User: I have a nanobody designed against a putative acyl carrier protein from Actinomycetes.

Target: MTTTSGRPDPTGTTPTADEVAGELLGFLEDRTKTTWERDQDLFAVGGMSSLFAMQLVVHLEKTYGIVISGADLMLDNFRTVDAMVRLVGRLAAPGEATGHAGG

Starting design: EVQLVESGGGLVQPGGSLTLSCAASGFTFSTSVMAWYRQAPGKKRELVAGIDENGDTDYMDSVKGRFTISRDNAKNSVYLQMNSLRAEDTAVYYCARYQIYRDTGYLEYHWGQGTLVTVSS

Predicted complex (target, then binder):
Amino acid sequence: MTTTSGRPDPTGTTPTADEVAGELLGFLEDRTKTTWERDQDLFAVGGMSSLFAMQLVVHLEKTYGIVISGADLMLDNFRTVDAMVRLVGRLAAPGEATGHAGG
Amino acid sequence: EVQLVESGGGLVQPGGSLTLSCAASGFTFSTSVMAWYRQAPGKKRELVAGIDENGDTDYMDSVKGRFTISRDNAKNSVYLQMNSLRAEDTAVYYCARYQIYRDTGYLEYHWGQGTLVTVSS
């Protein structure tokens, strides 16, 4: 499937998937002093500690203005940079999800 | 049931010190990651400090050298020693617990009710 990677929307508050991925890869490299790939399992054997996993959740909430709670607190959502990009995209999506119903 | 009860907040002058305490129950304390968060009015909640089961710690940059997180597994308690307090440290401080369950792939996260710290000249 060649779903195009069109130009990022130039809004100042809605990051593109590539911007989110780049930011997360930078954060991981800064904190771990290790270069990571977008599809690398962060919780594989010898991977991320529980302390760092918590810091990562907090980083996502702070950086992207989202709340991660309930069912979204599943390891699969944090297992790779790509998974976190999808999580951020879903939780930060403007005017979507259950929109008018709230809650 | 998980309970996290914070205490030690109060009013303090800039440059002063406070010690926050969090009494924990309802889970295996010695294997949990414990943390302190804070939320100032109109601001997003932010991680201040964390400590894992091995005693390894991490701090937000603005509190490094001023704040110290510690734990006492015998008392099921975590502490935050806050020195050289500044007006920007004014916030409600929350004790938090974080646990990974590898078998189910679930992350568990609990918050206390918070304790107010006001740094005012």
């Amino acid at each position: 499937m060649t779903t195009t990677s069109g130009r990022p929307d130039p809004t100042g508050t809605t990051p593109t998937a590539d911007e989110v991925a780049g930011e997360l890869l930078g954060f991981l490299e800064d904190r771990t002093k290790t270069t990571w790939e977008r599809d690398q399992d962060l919780f594989a054997v010898g991977g991320m500690s529980s302390l760092f996993a918590m810091q990562l959740v907090v980083h996502l909430e702070k950086t992207y203005g989202i709340v991660i709670s309930g069912a979204d607190l599943m390891l699969d959502n944090f297992r790779t940079v790509d998974a976190m990009v999808r999580l951020v995209g879903r939780l930060a999506a403007p005017g979507e999800a259950t929109g008018h119903a709230g809650g | 049931e998980v309970q996290l009860v914070e205490s030690g907040g109060g009013l303090v002058q800039p440059g002063g010190s406070l010690t926050l305490s969090c009494a924990a129950s309802g889970f295996t304390f010695s294997t949990s990651v414990m943390a302190w968060y804070r939320q100032a009015p109109g601001k997003k909640r932010e991680l201040v400090a964390g400590i894992d089961e091995n005693g390894d710690t991490d701090y937000m940059d603005s509190v490094k050298g001023r704040f110290t997180i510690s734990r006492d597994n015998a008392k099921n308690s975590v502490y935050l020693q806050m020195n050289s307090l500044r007006a920007e440290d004014t916030a409600v401080y929350y004790c938090a617990r974080y646990q990974i369950y590898r078998d189910t792939g679930y992350l568990e996260y609990h918050w206390g009710q918070g304790t107010l710290v006001t740094v005012s000249s």

How does it sit on the target?

Advisor: Every structure and binding effect here is computed, not measured. Numbering runs sequentially along each chain, without an antibody scheme.

The binder's Val33, Ala35, Tyr37, Leu47 and Tyr98 cover a helical face formed by target Ser50, Leu51, Met54 and Val58. Binder Asp58 and Glu46 form salt bridges with target Arg31 and Lys62, respectively. CDR3 also lies along target Leu73, Met74 and Leu75, where its Gly105 and Leu107 make backbone hydrogen bonds. This design is our first reference, meaning the best so far.

User: What happens with Y98I and I100N, both in CDR3?

Advisor: Predicted binding is reduced. Binder Tyr98 rests on target Met54, and Ile100 on target Ser50 and Leu75. The variant cannot be placed reliably, so blaming the loss of nonpolar surface is only an inference.

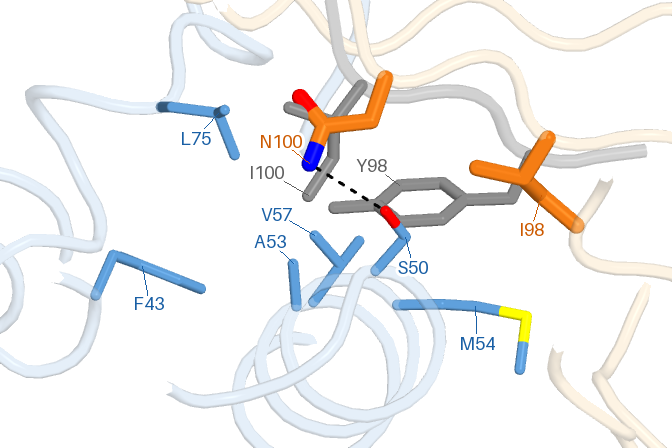
Y98I and I100N, with old side chains gray, new ones orange, and target residues including Ser50, Met54 and Leu75 blue. Dashes in these pictures mark polar contacts in a single prediction; the discussion ignores those that don't recur across predictions.

User: And Y98V with L107I, in the same loop?

Advisor: Predicted affinity is about the same, so the reference stays. Binder Val98 only grazes target Met54, while Ile107 keeps leucine's contacts and adds target Phe78. The salt bridge to target Arg31 also disappears, and these gains and losses may cancel.

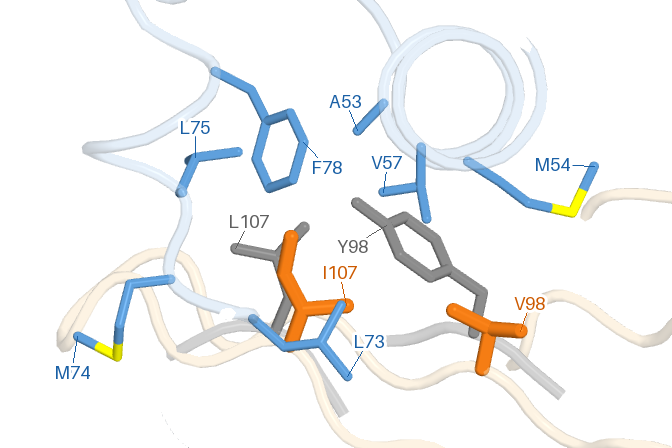
Y98V and L107I near target Met54, Leu73, Met74, Leu75 and Phe78.

User: What about D58Q in CDR2, together with L107F?

Advisor: Predicted binding is essentially unchanged. Binder Gln58 gives up the salt bridge but still hydrogen-bonds to target Gln55. The larger Phe107 reaches target Ala53, Val57 and Phe78, though both it and binder Ile100 lose touch with target Leu75.

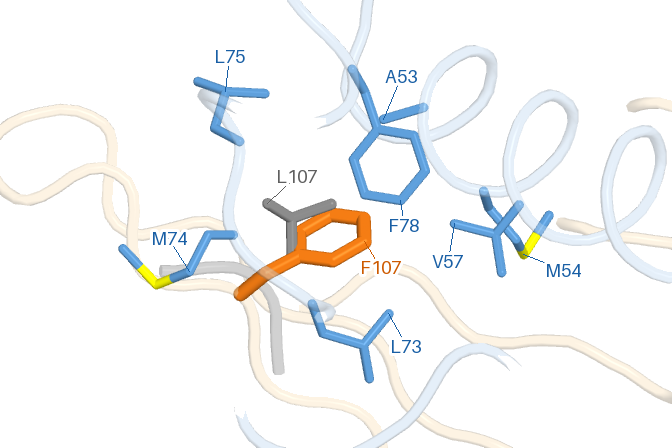
L107F among target Ala53, Val57, Leu73, Leu75 and Phe78.

User: How does D58E do alone?

Advisor: The modelled interaction holds steady. Glutamate is one carbon longer with the same charge, and it preserves the salt bridge to target Arg31, the hydrogen bond to Gln55 and the packing against Leu51.

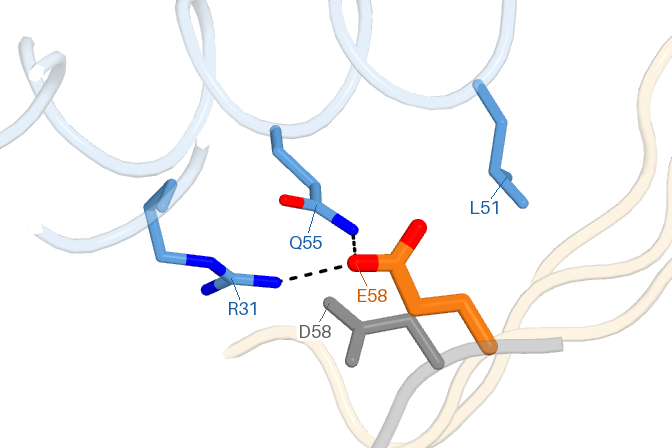
D58E beside target Arg31, Leu51 and Gln55.

User: The next step makes T104P and E108K in CDR3. What follows?

Advisor: There is no clear predicted gain or loss. Binder Thr104 only brushes target Met74, and Pro104, Glu108 and Lys108 have no lasting contact, which may be why even a charge reversal is tolerated. Elsewhere, binder Leu107 gains target Phe78 and the bridge to target Arg31 is lost.

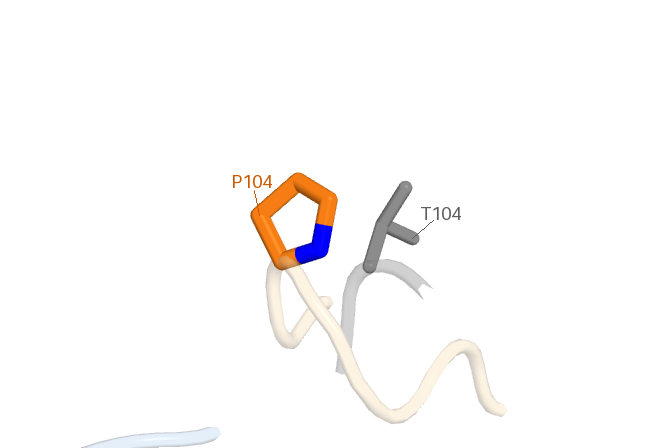
T104P, with the old binder laid onto the new pose and no target residue close enough to draw.

User: What do D58V and Y98F do?

Advisor: Predicted affinity increases greatly, and this variant becomes the reference. Binder Val58 lies against target Leu51 and Gln55 without aspartate's salt bridge or hydrogen bond. Phe98, lacking tyrosine's hydroxyl, touches target Ala53 as well as Met54, and binder Leu107 picks up target Phe78.

Both changes remove polar groups that are costly to bury, which plausibly suits this largely nonpolar helix. They arrive together, so neither can take the credit alone.

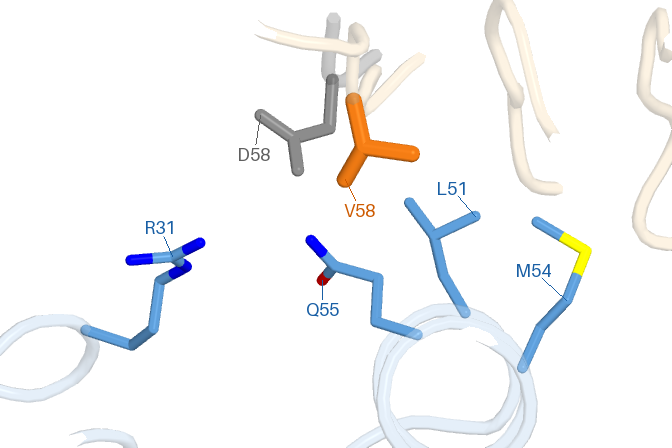
D58V beside target Arg31, Leu51, Met54 and Gln55.

User: How about I100F and Y109E in CDR3?

Advisor: The modelled interaction gets much weaker. Binder Tyr109, which rests on target Met54 in this reference, becomes a glutamate that merely skims target Gly70 and Leu73. Phe100 adds target Phe43, but binder Phe98 loses target Ala53, and binder Leu107 loses target Met74 and Leu75. Added bulk, a lost ring or the new charge could each unsettle the loop.

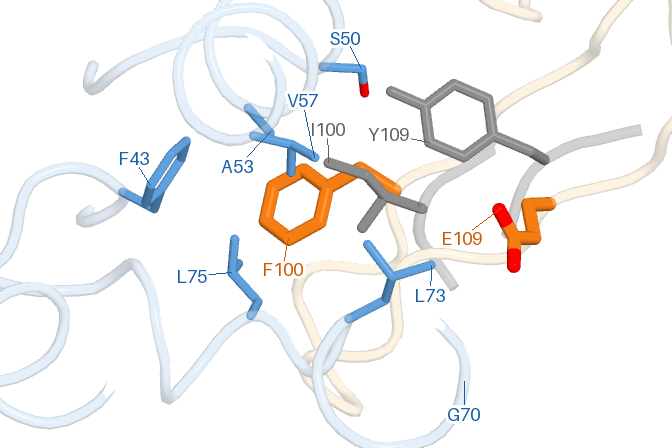
I100F and Y109E with target Phe43, Ser50, Gly70, Leu73 and Leu75.

User: And A35F in CDR1?

Advisor: It brings a large predicted loss. Binder Ala35 sits against target Met54, and phenylalanine reaches target Leu51 too. However, binder Val33 and Leu47 lose Met54 while binder Tyr37 gains it. The ring seems to disrupt a close fit around that methionine.

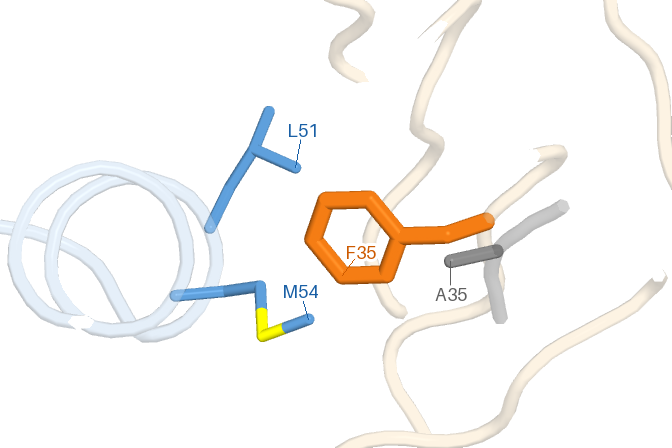
A35F next to target Leu51 and Met54.

User: What comes of Y106E with L107F in CDR3?

Advisor: Predicted binding stays about level. Binder Glu106 still contacts target Met74, suggesting that a ring is optional there. Phe107 adds target Ala53 and Val57, perhaps offset by binder Ile100 losing target Leu75.

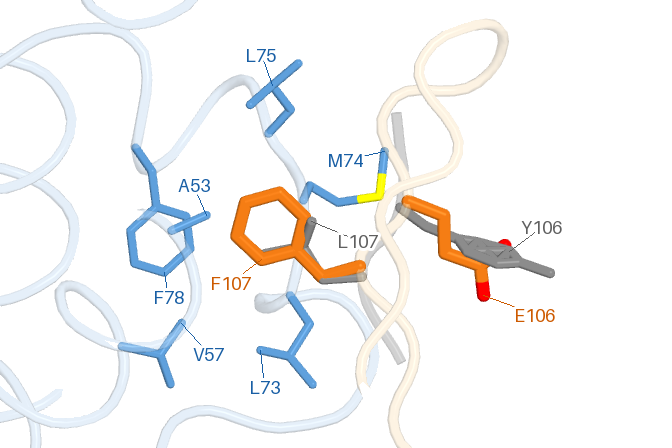
Y106E and L107F with target Ala53, Val57, Met74 and Leu75.

User: What about R102G and Y109L, also in CDR3?

Advisor: Predicted affinity decreases. Glycine removes binder Arg102's light contacts with target Met48, Ser49, Ser50 and Leu75, and Leu109 only grazes target Met54, where tyrosine packs. Binder Val33 also loses target Met54, and Ile100 loses target Leu75, so looser packing is a likely cause.

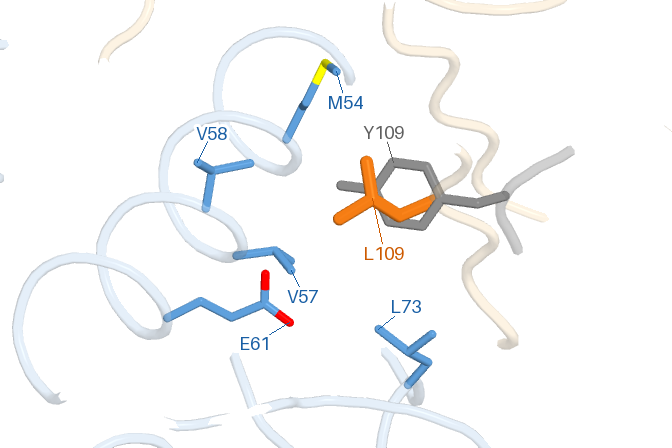
Y109L near target Met54, Val57, Val58 and Glu61.

User: And R102T with Y109N at those positions?

Advisor: This pair is expected to hurt badly. Neither new residue keeps a steady hold on the target, so binder Tyr109's packing on target Met54 goes, along with Arg102's light contacts. All three steps replacing Tyr109 show predicted losses, which suggests its ring matters, although each includes a second change.

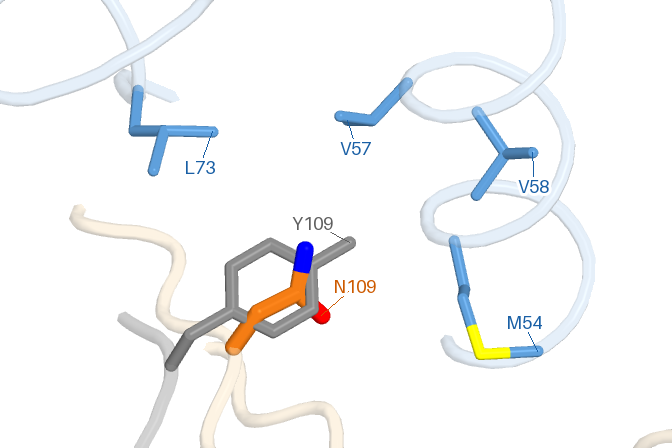
Y109N near target Met54, Val57, Val58 and Leu73.

User: What is the effect of V33L in CDR1 plus F98D in CDR3?

Advisor: Predicted binding is sharply reduced. In the reference, binder Val33 touches target Ser50, Leu51 and Met54, and Phe98 touches target Ala53 and Met54. The variant has no dependable pose to inspect. Burying a charge there would probably be costly, and the larger leucine might also crowd the helix.

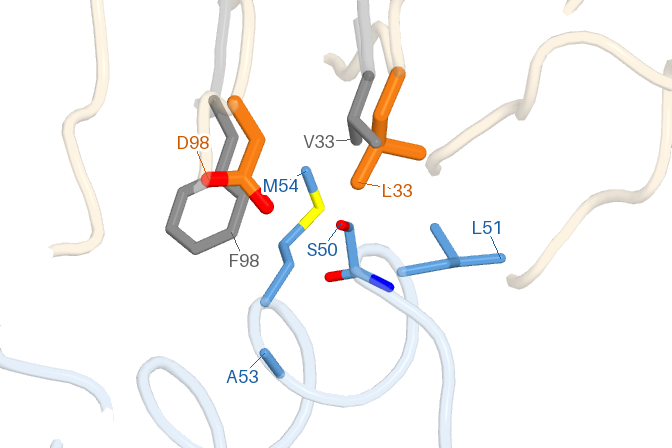
V33L and F98D with target Ser50, Leu51, Ala53 and Met54.

User: How do F98G and Y106F fare?

Advisor: The predicted loss is large, and again the binder's placement is uncertain. Glycine removes the whole side chain facing target Ala53 and Met54, whereas Y106F removes just a hydroxyl from the residue on target Met74. That makes F98G the likelier cause, though this step does not isolate it.

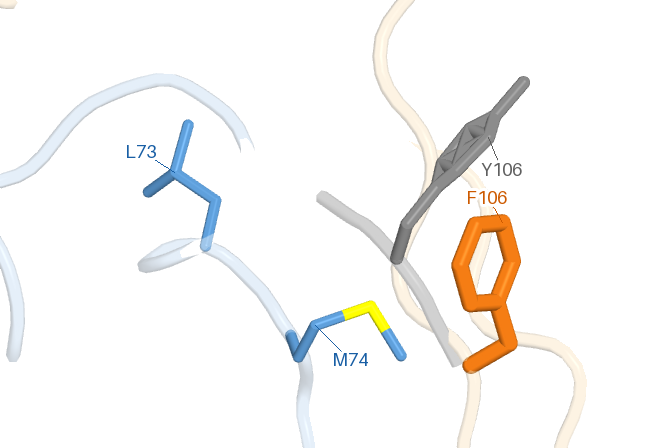
Y106F beside target Leu73 and Met74.

User: What about F98L by itself?

Advisor: Predicted affinity decreases steeply. Binder Leu98 keeps target Met54 but misses Ala53, and binder Leu107 loses target Phe78. In this reference, being nonpolar appears insufficient without phenylalanine's reach and flat shape. Context may matter, since valine is tolerated in place of the starting tyrosine when paired with L107I.

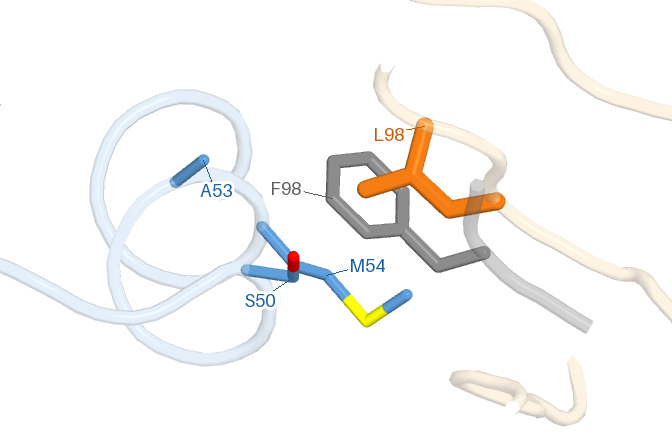
F98L beside target Ser50, Ala53 and Met54.

User: And I51A in CDR2?

Advisor: Predicted binding is effectively unchanged. Binder residue 51 makes only glancing contact with target Leu51, whether as isoleucine or alanine, so the interface probably has little to lose.

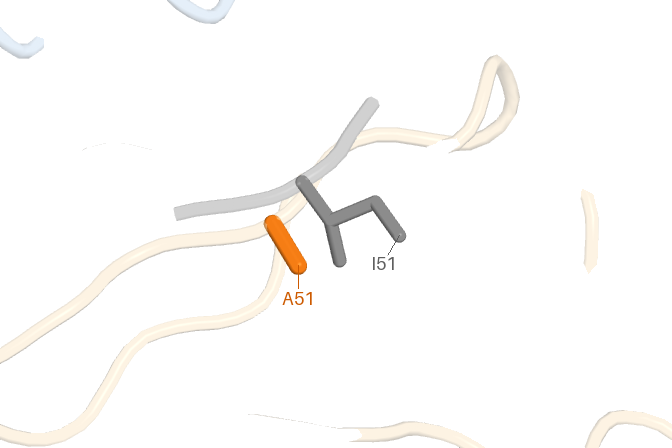
I51A, with no target residue near enough to draw.

User: What if Y106F is combined with L107F?

Advisor: The modelled interaction is about as strong as the reference's. Binder Phe106 holds target Met74 without the hydroxyl. Phe107 gains target Phe43, Ala53 and Val57 but drops Met74, and binder Ile100 loses target Leu75. As in the other steps with L107F, wider contact brings no net predicted gain.

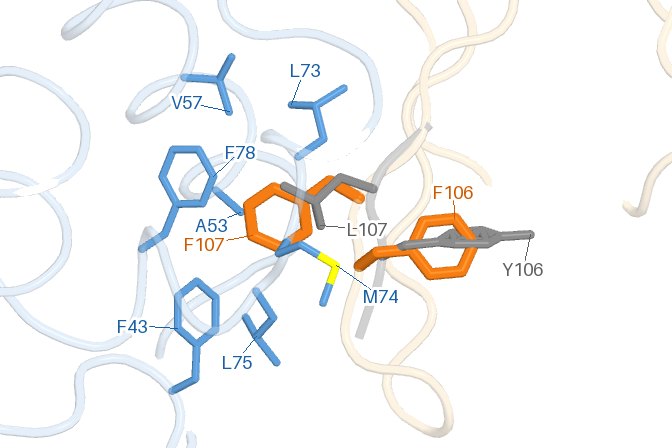
Y106F and L107F among target Phe43, Ala53, Val57, Met74 and Leu75.

User: What does I100V do in CDR3?

Advisor: Predicted binding is improved, and I100V joins D58V and Y98F in the reference. One carbon smaller, binder Val100 keeps target Ser50 and lets go of Leu75. The contacts do not explain the benefit, though a smaller side chain might let the loop settle more easily.

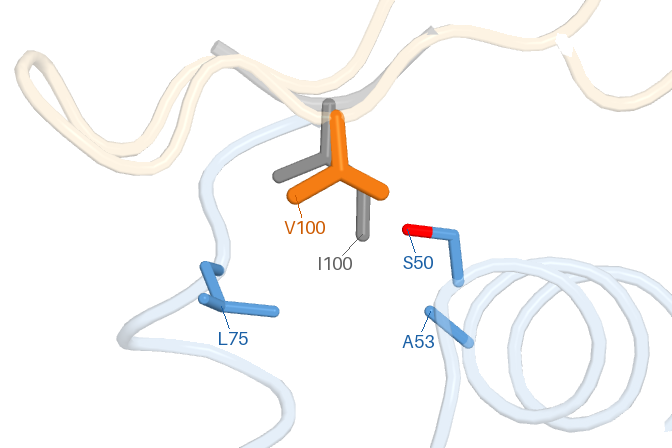
I100V near target Ser50, Ala53 and Leu75.

User: How about R102W and L107M in that loop?

Advisor: The modelled interaction gets stronger, so both changes enter the reference. Binder Arg102, which hydrogen-bonds to target Ser50 in the I100V design, gives way to a tryptophan lying across target Phe43, Ser49, Ser50 and Leu75. Binder Met107 keeps the backbone bond to target Leu73 and the packing on Leu73, Leu75 and Phe78, but loses Met74. The broad indole ring offers a plausible explanation, though methionine's flexibility could also contribute.

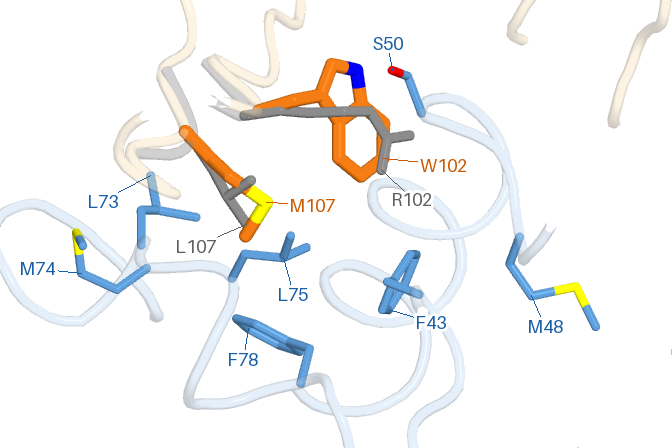
R102W and L107M with target Phe43, Ser50, Leu73, Leu75 and Phe78.

User: And G105Y with Y106T, also in CDR3?

Advisor: These changes are expected to hurt, and the reference stays. Binder Tyr105 retains the backbone bond to target Leu75 and adds packing there, but Thr106 only brushes target Met74, and binder Trp102 loses target Ser49 and Ser50. Replacing a flexible glycine or shrinking its neighbour may reshape the loop.

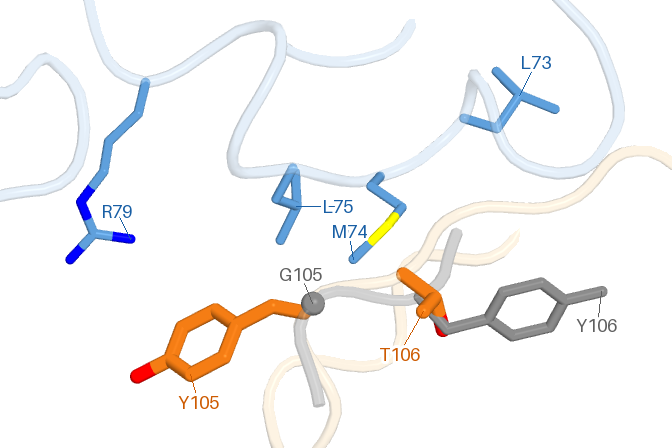
G105Y and Y106T beside target Leu73, Met74, Leu75 and Arg79.

User: Which design comes out best overall?

Advisor: It carries D58V, Y98F, I100V, R102W and L107M: EVQLVESGGGLVQPGGSLTLSCAASGFTFSTSVMAWYRQAPGKKRELVAGIDENGDTVYMDSVKGRFTISRDNAKNSVYLQMNSLRAEDTAVYYCARFQVYWDTGYMEYHWGQGTLVTVSS

Its predicted binding is far better than the starting design's, and its interface is modelled with confidence.

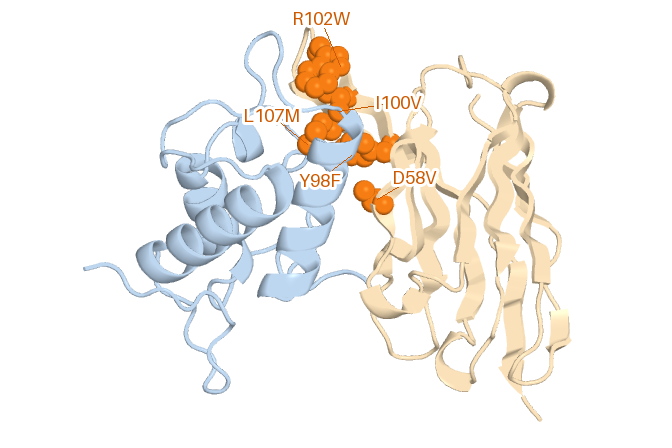
The whole final complex, with the target pale blue, the binder pale orange and the side chains that differ from the start as orange spheres.

User: So what does this target want from a binder?

Advisor: The predictions favor closely fitted, mostly nonpolar cover for the helix around target Met54. On the binder, that means phenylalanine at 98, a small alanine at 35, and Val33, Leu47 and Tyr109 around them. Valine at binder 58, alongside Phe98, suits target Leu51 and Gln55, and the salt bridge to target Arg31 appears dispensable.

Along CDR3, they favor a compact Val100 against target Ser50, and Trp102 paired with Met107 to cover target Phe43, Leu73, Leu75 and Phe78. Binder 105 and 107 keep their backbone hydrogen bonds to target Leu75 and Leu73. Position 107 accepts several nonpolar side chains, and binder 51, 104 and 108 tolerate the changes tried.

The predictions argue against bulk at binder 35 and against trading Phe98 for a smaller or charged residue. With less certainty, because the changes come in pairs, they also disfavor replacing Tyr109, putting phenylalanine or asparagine at 100, and combining a large residue at 105 with a small one at 106.